The target is Cmr5, a CRISPR type III-B/RAMP module-associated protein from Actinomycetes. Its site is a helical surface of small alanines and larger hydrophobic side chains, with charged residues alongside. The binder is a 74-residue helical minibinder. All structures and binding effects described here are computed, not measured.

Target sequence: MDQAMALAAKDMLPEKIGKELRTRYRQLPVMLHTAGLAATYAFVLSKRDDSALGTAYRKVADGIRKHIGDRALIGGRTHWGDDFELLEALAQANRSDYMRASAEIFALATWLSRLAEARFRDANADSGTAAGEPQPSGEETT

Starting binder sequence: SLEERFERIRNSPFNRRLFRLFGGEASAFERFFELFEEEASGLRERASSDEELEDLVDLHFFSFLIDFFRERRQ

Computed backbone of the complex, before any changes:
């Protein structure tokens, strides 16, 4: 379970994770805890657009839908082709299915947050080691 | 501001589609939104920044909407 969950979370991450994205990934488990799975999923769906942040939310939305289907967590159904259909199903799900889906998506989001933090720190470590390296010249000011 | 965020949520096609998806009649959205505004009026004091306020209000809206229709089915 942990290995499969970590791999699923890895597939949900963008290649580059800056400070804002890192913060947003850290917020996902908190949102799931405080507002629940259905409200959090609706929030993620509402934030999708063509920006870097919106694209990251799209990957999160797709990853949640894929995991729920792969694990047949809601009604035993293994494929969810439509985001709104899944959101409706989450709102109507029986308590047992909803609790199990909530627990698995919380674990997924926790892994996502951990992996995002690690990727962010690796980028910062490289920056701290070689100041000015991505700049084409060395005329960098502070 | 809270008022500006309320207006954005009120006018969002996504949010209106979601309301209809859960069985809300289009003519009922305005009254539903007034109830949300009353419930969410205290969120201003809970946020430390404009960005935090916007996310808090958005998340609260979705929680409110889902709870609203879940209660009516019971």
């Amino acid at each position: 379970m942990d290995q499969a969950m970590a791999l699923a979370a890895k597939d949900m991450l963008p290649e580059k994770i800056g400070k804002e994205l890192r913060t947003r990934y850290r917020q996902l488990p908190v949102m799931l805890h405080t507002a629940g799975l259905a409200a959090t999923y609706a929030f993620v769906l509402s934030k999708r657009d063509d920006s870097a942040l919106g694209t990251a939310y799209r990957k999160v939305a797709d990853g949640i839908r894929k995991h729920i289907g792969d694990r047949a967590l809601i009604g035993g159904r293994t494929h969810w082709g439509d985001d709104f259909e899944l959101l409706e199903a989450l709102a109507q799900a029986n308590r047992s299915d909803y609790m199990r889906a909530s627990a698995e998506i919380f674990a997924l989001a926790t892994w996502l947050s951990r992996l995002a933090e690690a990727r962010f720190r690796d980028a910062n470590a490289d920056s701290g080691t070689a100041a000015g390296e991505p700049q084409p010249s060395g005329e960098e000011t502070t | 501001s809270l008022e500006e965020r309320f207006e954005r949520i009120r006018n969002s096609p996504f949010n209106r589609r979601l309301f209809r998806l859960f069985g809300g009649e289009a003519s009922a959205f305005e009254r539903f939104f007034e109830l949300f505004e009353e419930e969410a009026s205290g969120l201003r004091e809970r946020a430390s920044s404009d960005e935090e306020l916007e996310d808090l209000v958005d998340l609260h809206f979705f929680s409110f909407l889902i709870d609203f229709f879940r209660e009516r089915r019971q």

At the start, the binder's helix 2 lies against the target around F84, while its helix 4 runs from target R24 and K47, across F43, toward Q92. Each step edits the baseline, the best design so far.

## Step 1: Positions 63 and 70

Is S63L/R70L a poorer binder than the baseline? Yes, it is predicted to be much poorer.

On helix 4, S63 only grazes target A35 and A39. Leucine settles against A35, but L70 loses arginine's light contacts around target A91. Binder L18 and L21 also leave target F84. Extra bulk at 63 may shift the binder, though neither edit is tested alone.

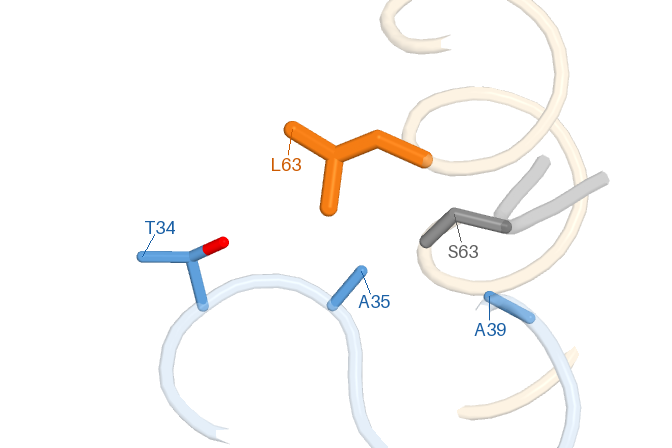
S63L near target T34, A35 and A39, with the old side chain gray, the new one orange and target residues blue. Dashes in these pictures mark polar contacts in a single prediction; some don't hold up in repeat predictions, and the text doesn't count them.

## Step 2: Positions 34 and 62

How does E34R/F62Y compare with the baseline? It is predicted to outperform it.

Position 34, on helix 3, has no lasting target contact in either form. On helix 4, tyrosine covers target A39, A42, F43 and S46 just as phenylalanine does, while adding a hydroxyl. These unchanged contacts leave the gain unexplained. Both edits enter the baseline.

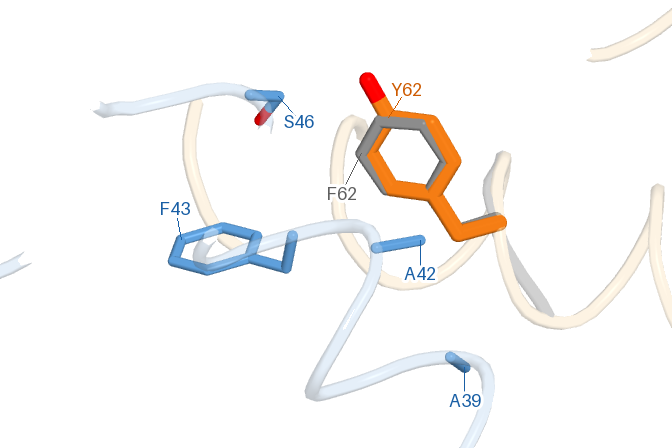
F62Y beside target A39, A42, F43 and S46.

## Step 3: Positions 21 and 73

Does predicted binding get worse or better with L21F/R73A? Most likely neither.

The larger ring on helix 2 keeps target F84 and reaches E85 and E88, while alanine at the end of helix 4 gives up most of the contact with target Q92. The effects may cancel, or both may be small. The baseline stays.

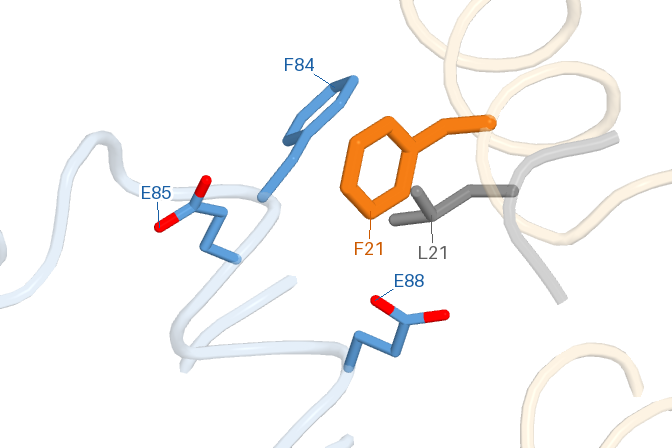
L21F beside target F84, E85 and E88.

## Step 4: Positions 62 and 66

Does Y62W/I66L help, hurt or change nothing? It is predicted to hurt badly.

In the baseline, Y62 lies against target A39, A42, F43 and S46, and I66 covers A38 and A39. The variant cannot be placed reliably on the target, so its contacts are unknown. Tryptophan may be too bulky, or leucine's different branching may fit the alanines poorly.

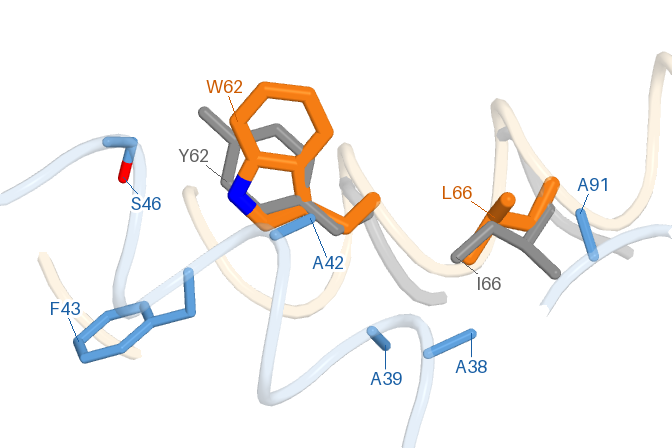
Y62W/I66L with target A38, A39, A42, F43, S46 and A91.

## Step 5: Positions 59 and 73

Is L59Y/R73A a weaker binder than the baseline? Yes, far weaker in the prediction.

L59, on helix 4, nestles among target M31, A35 and F43. Tyrosine keeps only M31, binder D55 slips off F43, and A73 loses target Q92. Since R73A is tolerated in step 3, the likelier cause is a long, polar-tipped ring in a hydrophobic spot.

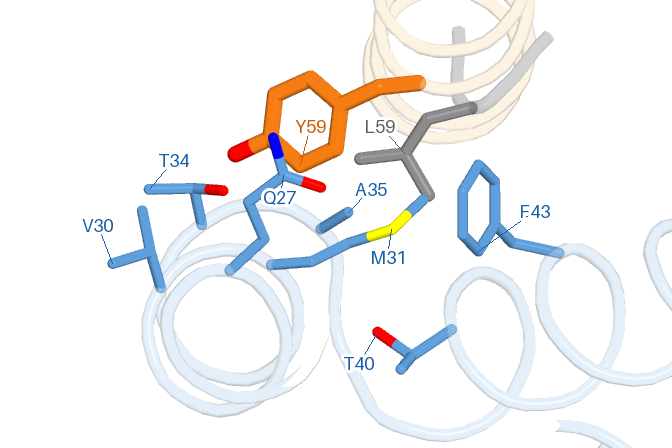
L59Y with nearby target residues, including M31, A35 and F43.

## Step 6: Positions 22 and 36

How does F22L/F36Y fare against the baseline? It is expected to bind about as well.

F22, on helix 2, meets target L87, E88 and A91, whereas leucine just brushes A91. Position 36, on helix 3, stays off the target. Binder L18 loses target F84, and binder R70 gains a hydrogen bond to the backbone of target L90. The ring at 22 seems dispensable, but the baseline stays.

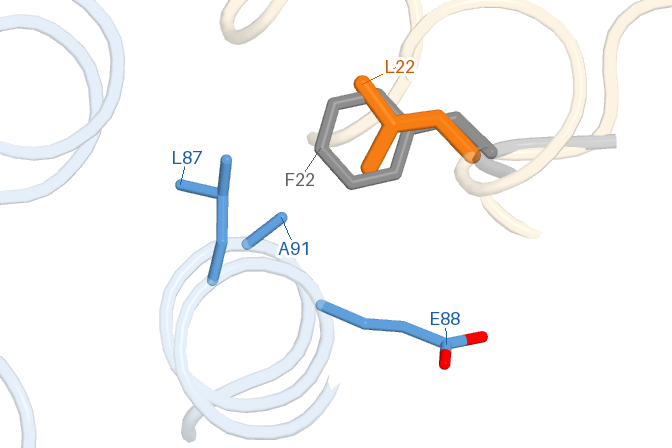
F22L near target L87, E88 and A91.

## Step 7: Positions 59 and 70

Is predicted binding stronger or weaker with L59F/R70K? Weaker, most likely.

Phenylalanine keeps leucine's partners, target M31, A35 and F43, while lysine loses the faint touch on A91. Elsewhere, binder L18, F22 and R73 lose contact with target F84, E88 and Q92, respectively. A rigid ring at 59 may disturb the wider fit, although lysine could contribute.

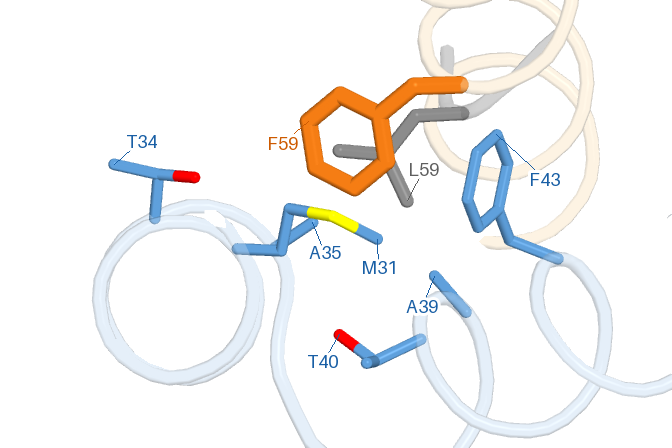
L59F with nearby target residues, including M31, A35 and F43.

## Step 8: Positions 14 and 70

Is F14L/R70I helpful, harmful or neutral? The prediction says very harmful.

F14, on helix 2, spans target L45, S46 and F84, and leucine no longer reaches L45. Isoleucine at 70 skims target A91 much as arginine does. The contacts suggest that the missing ring matters, though the edits are not separated.

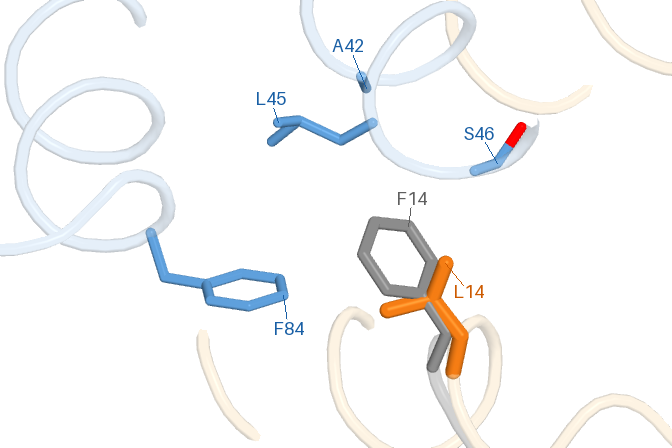
F14L near target A42, L45, S46 and F84.

## Step 9: Positions 62 and 70

Is Y62E/R70Q a poorer binder than the baseline? No, it is predicted to be equivalent.

Glutamate keeps target A42 and F43, presumably through its carbon stem, but loses A39 and S46. Q70 still grazes target A91, and binder D58 lies closer against target K47. Position 62 apparently does not require a ring. The baseline stays.

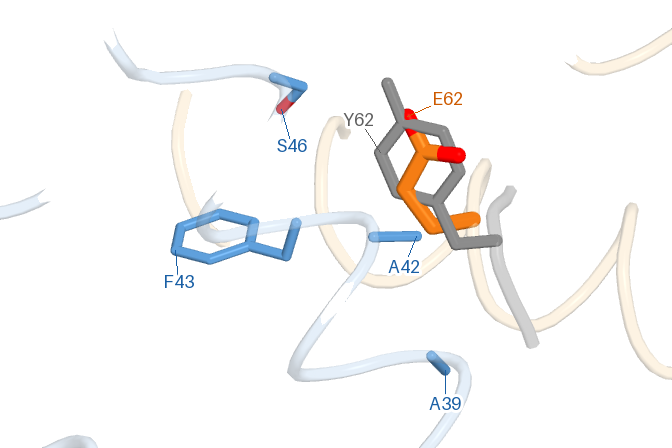
Y62E near target A39, A42, F43 and S46.

## Step 10: Positions 55 and 62

How does D55M/Y62F affect binding? It is expected to underperform the baseline.

D55, on helix 4, forms salt bridges with target R24 and K47. Methionine trades them for contact with Q27 and M31, while keeping F43. F62 has the same partners as tyrosine. Losing the charge is a plausible cause, but this variant also undoes half of step 2.

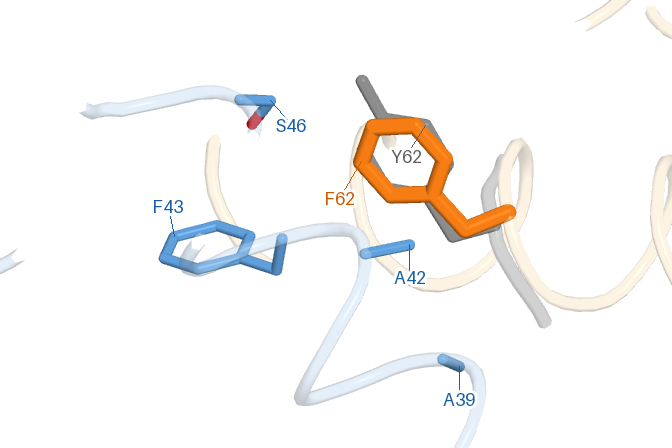
Y62F beside target A39, A42, F43 and S46.

## Step 11: Positions 18 and 21

Does modelled binding get worse or better with L18G/L21H? Much worse, most likely.

Both leucines sit on helix 2 against target F84, and L18 also meets L87. Glycine removes nearly all of L18's contact and tends to destabilize helices. Histidine keeps F84 and hydrogen-bonds to its backbone and to target E88, yet these bonds apparently cannot make up for the lost hydrophobic bulk.

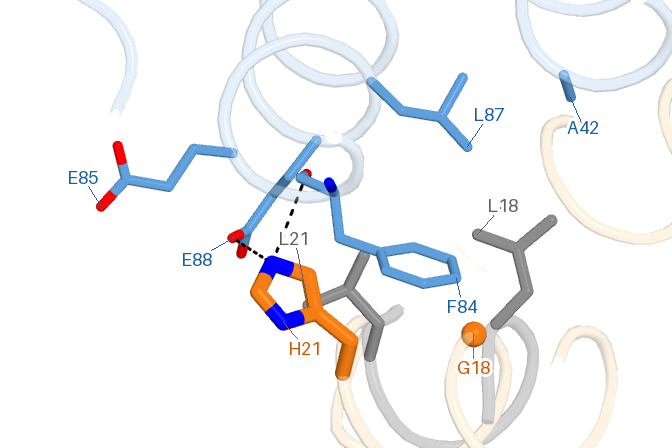
L18G/L21H near target A42, F84, E85, L87 and E88.

## Step 12: Positions 22 and 70

Does F22L/R70W help, hurt or change nothing? It is predicted to help.

Tryptophan lays its broad ring against target A91, which R70 only skims. L22 withdraws from target L87 and E88 and retains a light touch on A91, while binder L18 loses target F84. Because F22L is tolerated without benefit in step 6, W70 is the likelier contributor, perhaps using room the smaller leucine frees. Both edits enter the baseline.

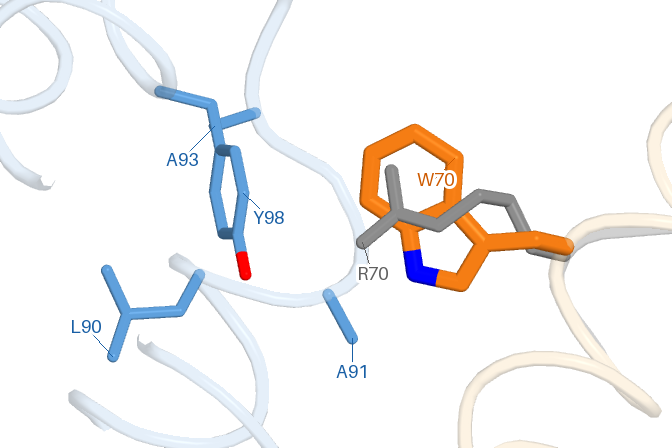
R70W near target L90, A91, A93 and Y98.

## Step 13: Positions 8 and 49

Is R8A/S49D a weaker binder than the baseline? No, the two are predicted to be comparable.

Position 8 is on helix 1 and position 49 is in a loop. Neither holds a contact with the target before or after, which may explain why the added negative charge matters little. The baseline stays.

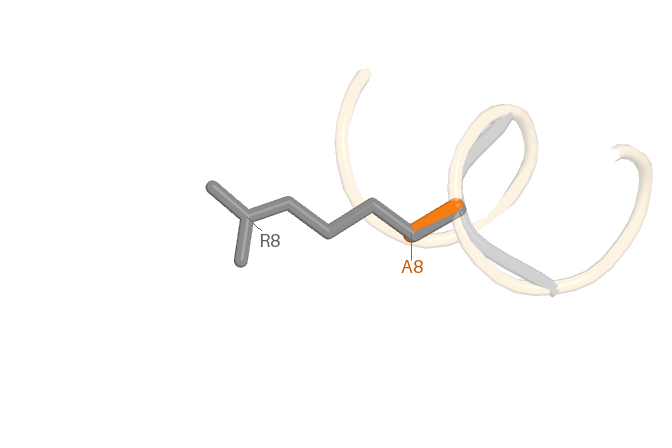
R8A, with no target residue close enough to be drawn.

## Step 14: Positions 3 and 50

How does E3Q/D50E compare with the baseline? It is expected to match it.

One edit removes a charge on helix 1, and the other lengthens an acid on helix 4. Old and new side chains alike stay clear of the target, and neither edit is kept.

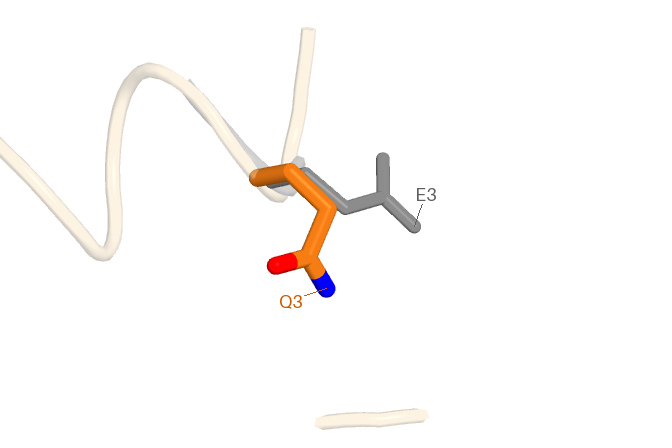
E3Q, with no target residue near enough to appear.

## Step 15: Positions 14 and 17

Is computed binding stronger or weaker with F14K/R17A? Weaker, most likely.

Lysine abandons F14's contacts with target L45, S46 and F84, and alanine loses R17's contact with F84. Binder R73 gains a hydrogen bond to the backbone of target A93, but that seems poor compensation for uncovering a hydrophobic patch.

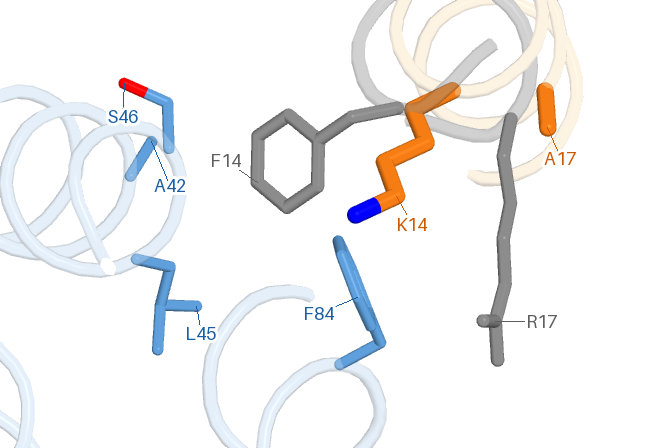
F14K/R17A near target A42, L45, S46 and F84.

## Step 16: Positions 14 and 58

Is F14V/D58N helpful, harmful or neutral? It is predicted to be very harmful.

Short valine reaches target F84 but not L45 or S46. On helix 4, asparagine keeps D58's contact with target F43 but loses its salt bridge to K47. Either loss could matter, and relieving the like-charge approach of binder R5 to target K47 does not offset them.

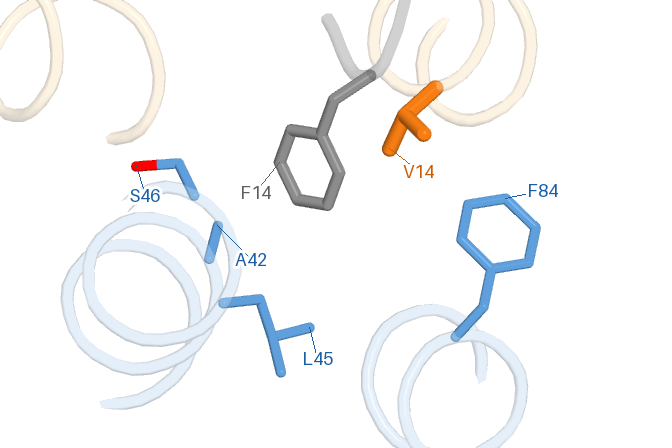
F14V near target A42, L45, S46 and F84.

## Step 17: Positions 17 and 62

Is R17L/Y62W a poorer binder than the baseline? Yes, far poorer by prediction.

In the baseline, R17 rests against target F84 and Y62 against the patch around F43. The variant has no dependable bound arrangement from which to read contacts. Step 4 shares both Y62W and this result, suggesting that tryptophan is too large here.

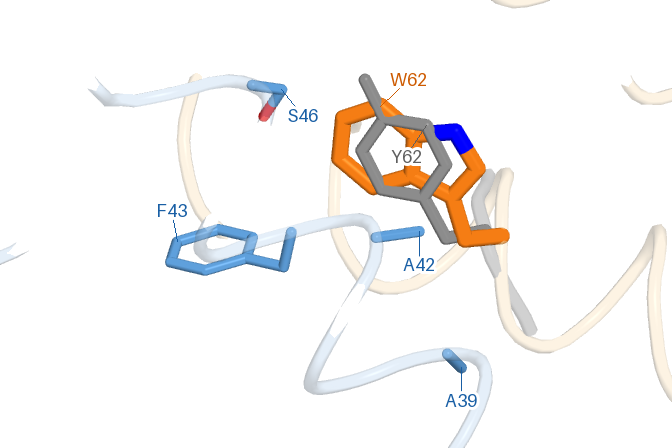
Y62W with target A39, A42, F43 and S46.

## Step 18: Positions 55 and 58

How does D55E/D58T affect binding? It is predicted to fall short of the baseline.

Glutamate keeps the salt bridge to target R24 but loses K47 and F43. Threonine touches F43 and K47 but has no charge to pair with the lysine. Binder E54 picks up a salt bridge to target K47, yet the original aspartates seem better placed.

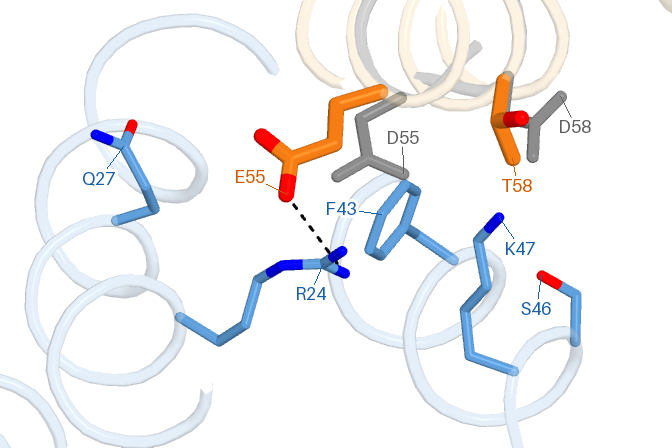
D55E/D58T near target R24, Q27, F43, S46 and K47.

## What the target wants

The best design comes from step 12 and carries F22L/E34R/F62Y/R70W. It is predicted to bind far better than the start, with a confidently modelled interface.

Final binder sequence: SLEERFERIRNSPFNRRLFRLLGGEASAFERFFRLFEEEASGLRERASSDEELEDLVDLHFYSFLIDFFWERRQ

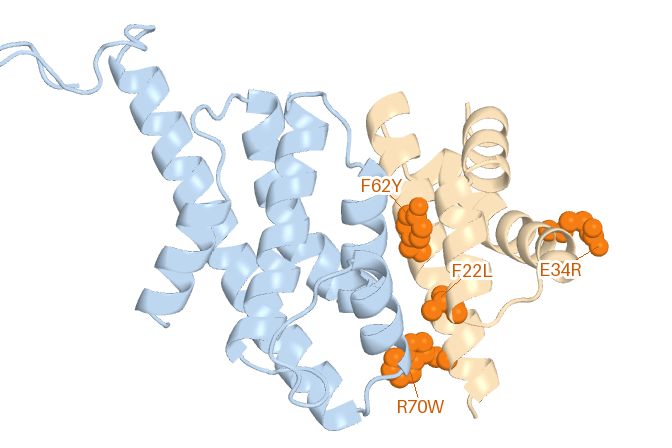
The final complex, with the target pale blue, the binder pale orange and side chains that differ from the start as orange spheres.

On binder helix 2, the predictions favor phenylalanine at 14, spanning target L45, S46 and F84, and hydrophobic side chains at 18 and 21 against L87 and F84. Position 22 can shrink to leucine.

On helix 4, they favor aspartates at 55 and 58 facing target R24 and K47, leucine at 59 among M31, A35 and F43, and tryptophan at 70 over A91. The best design also has Y62 beside target F43, where glutamate is tolerated, and retains I66 over A38 and A39.

The predictions argue against replacing F14 with smaller or charged residues, and against glycine at 18, rings at 59, tryptophan at 62, leucine at 63 and loss of the acids at 55 and 58. Because every edit is tested with a partner, these preferences remain inferences, firmest where several variants agree.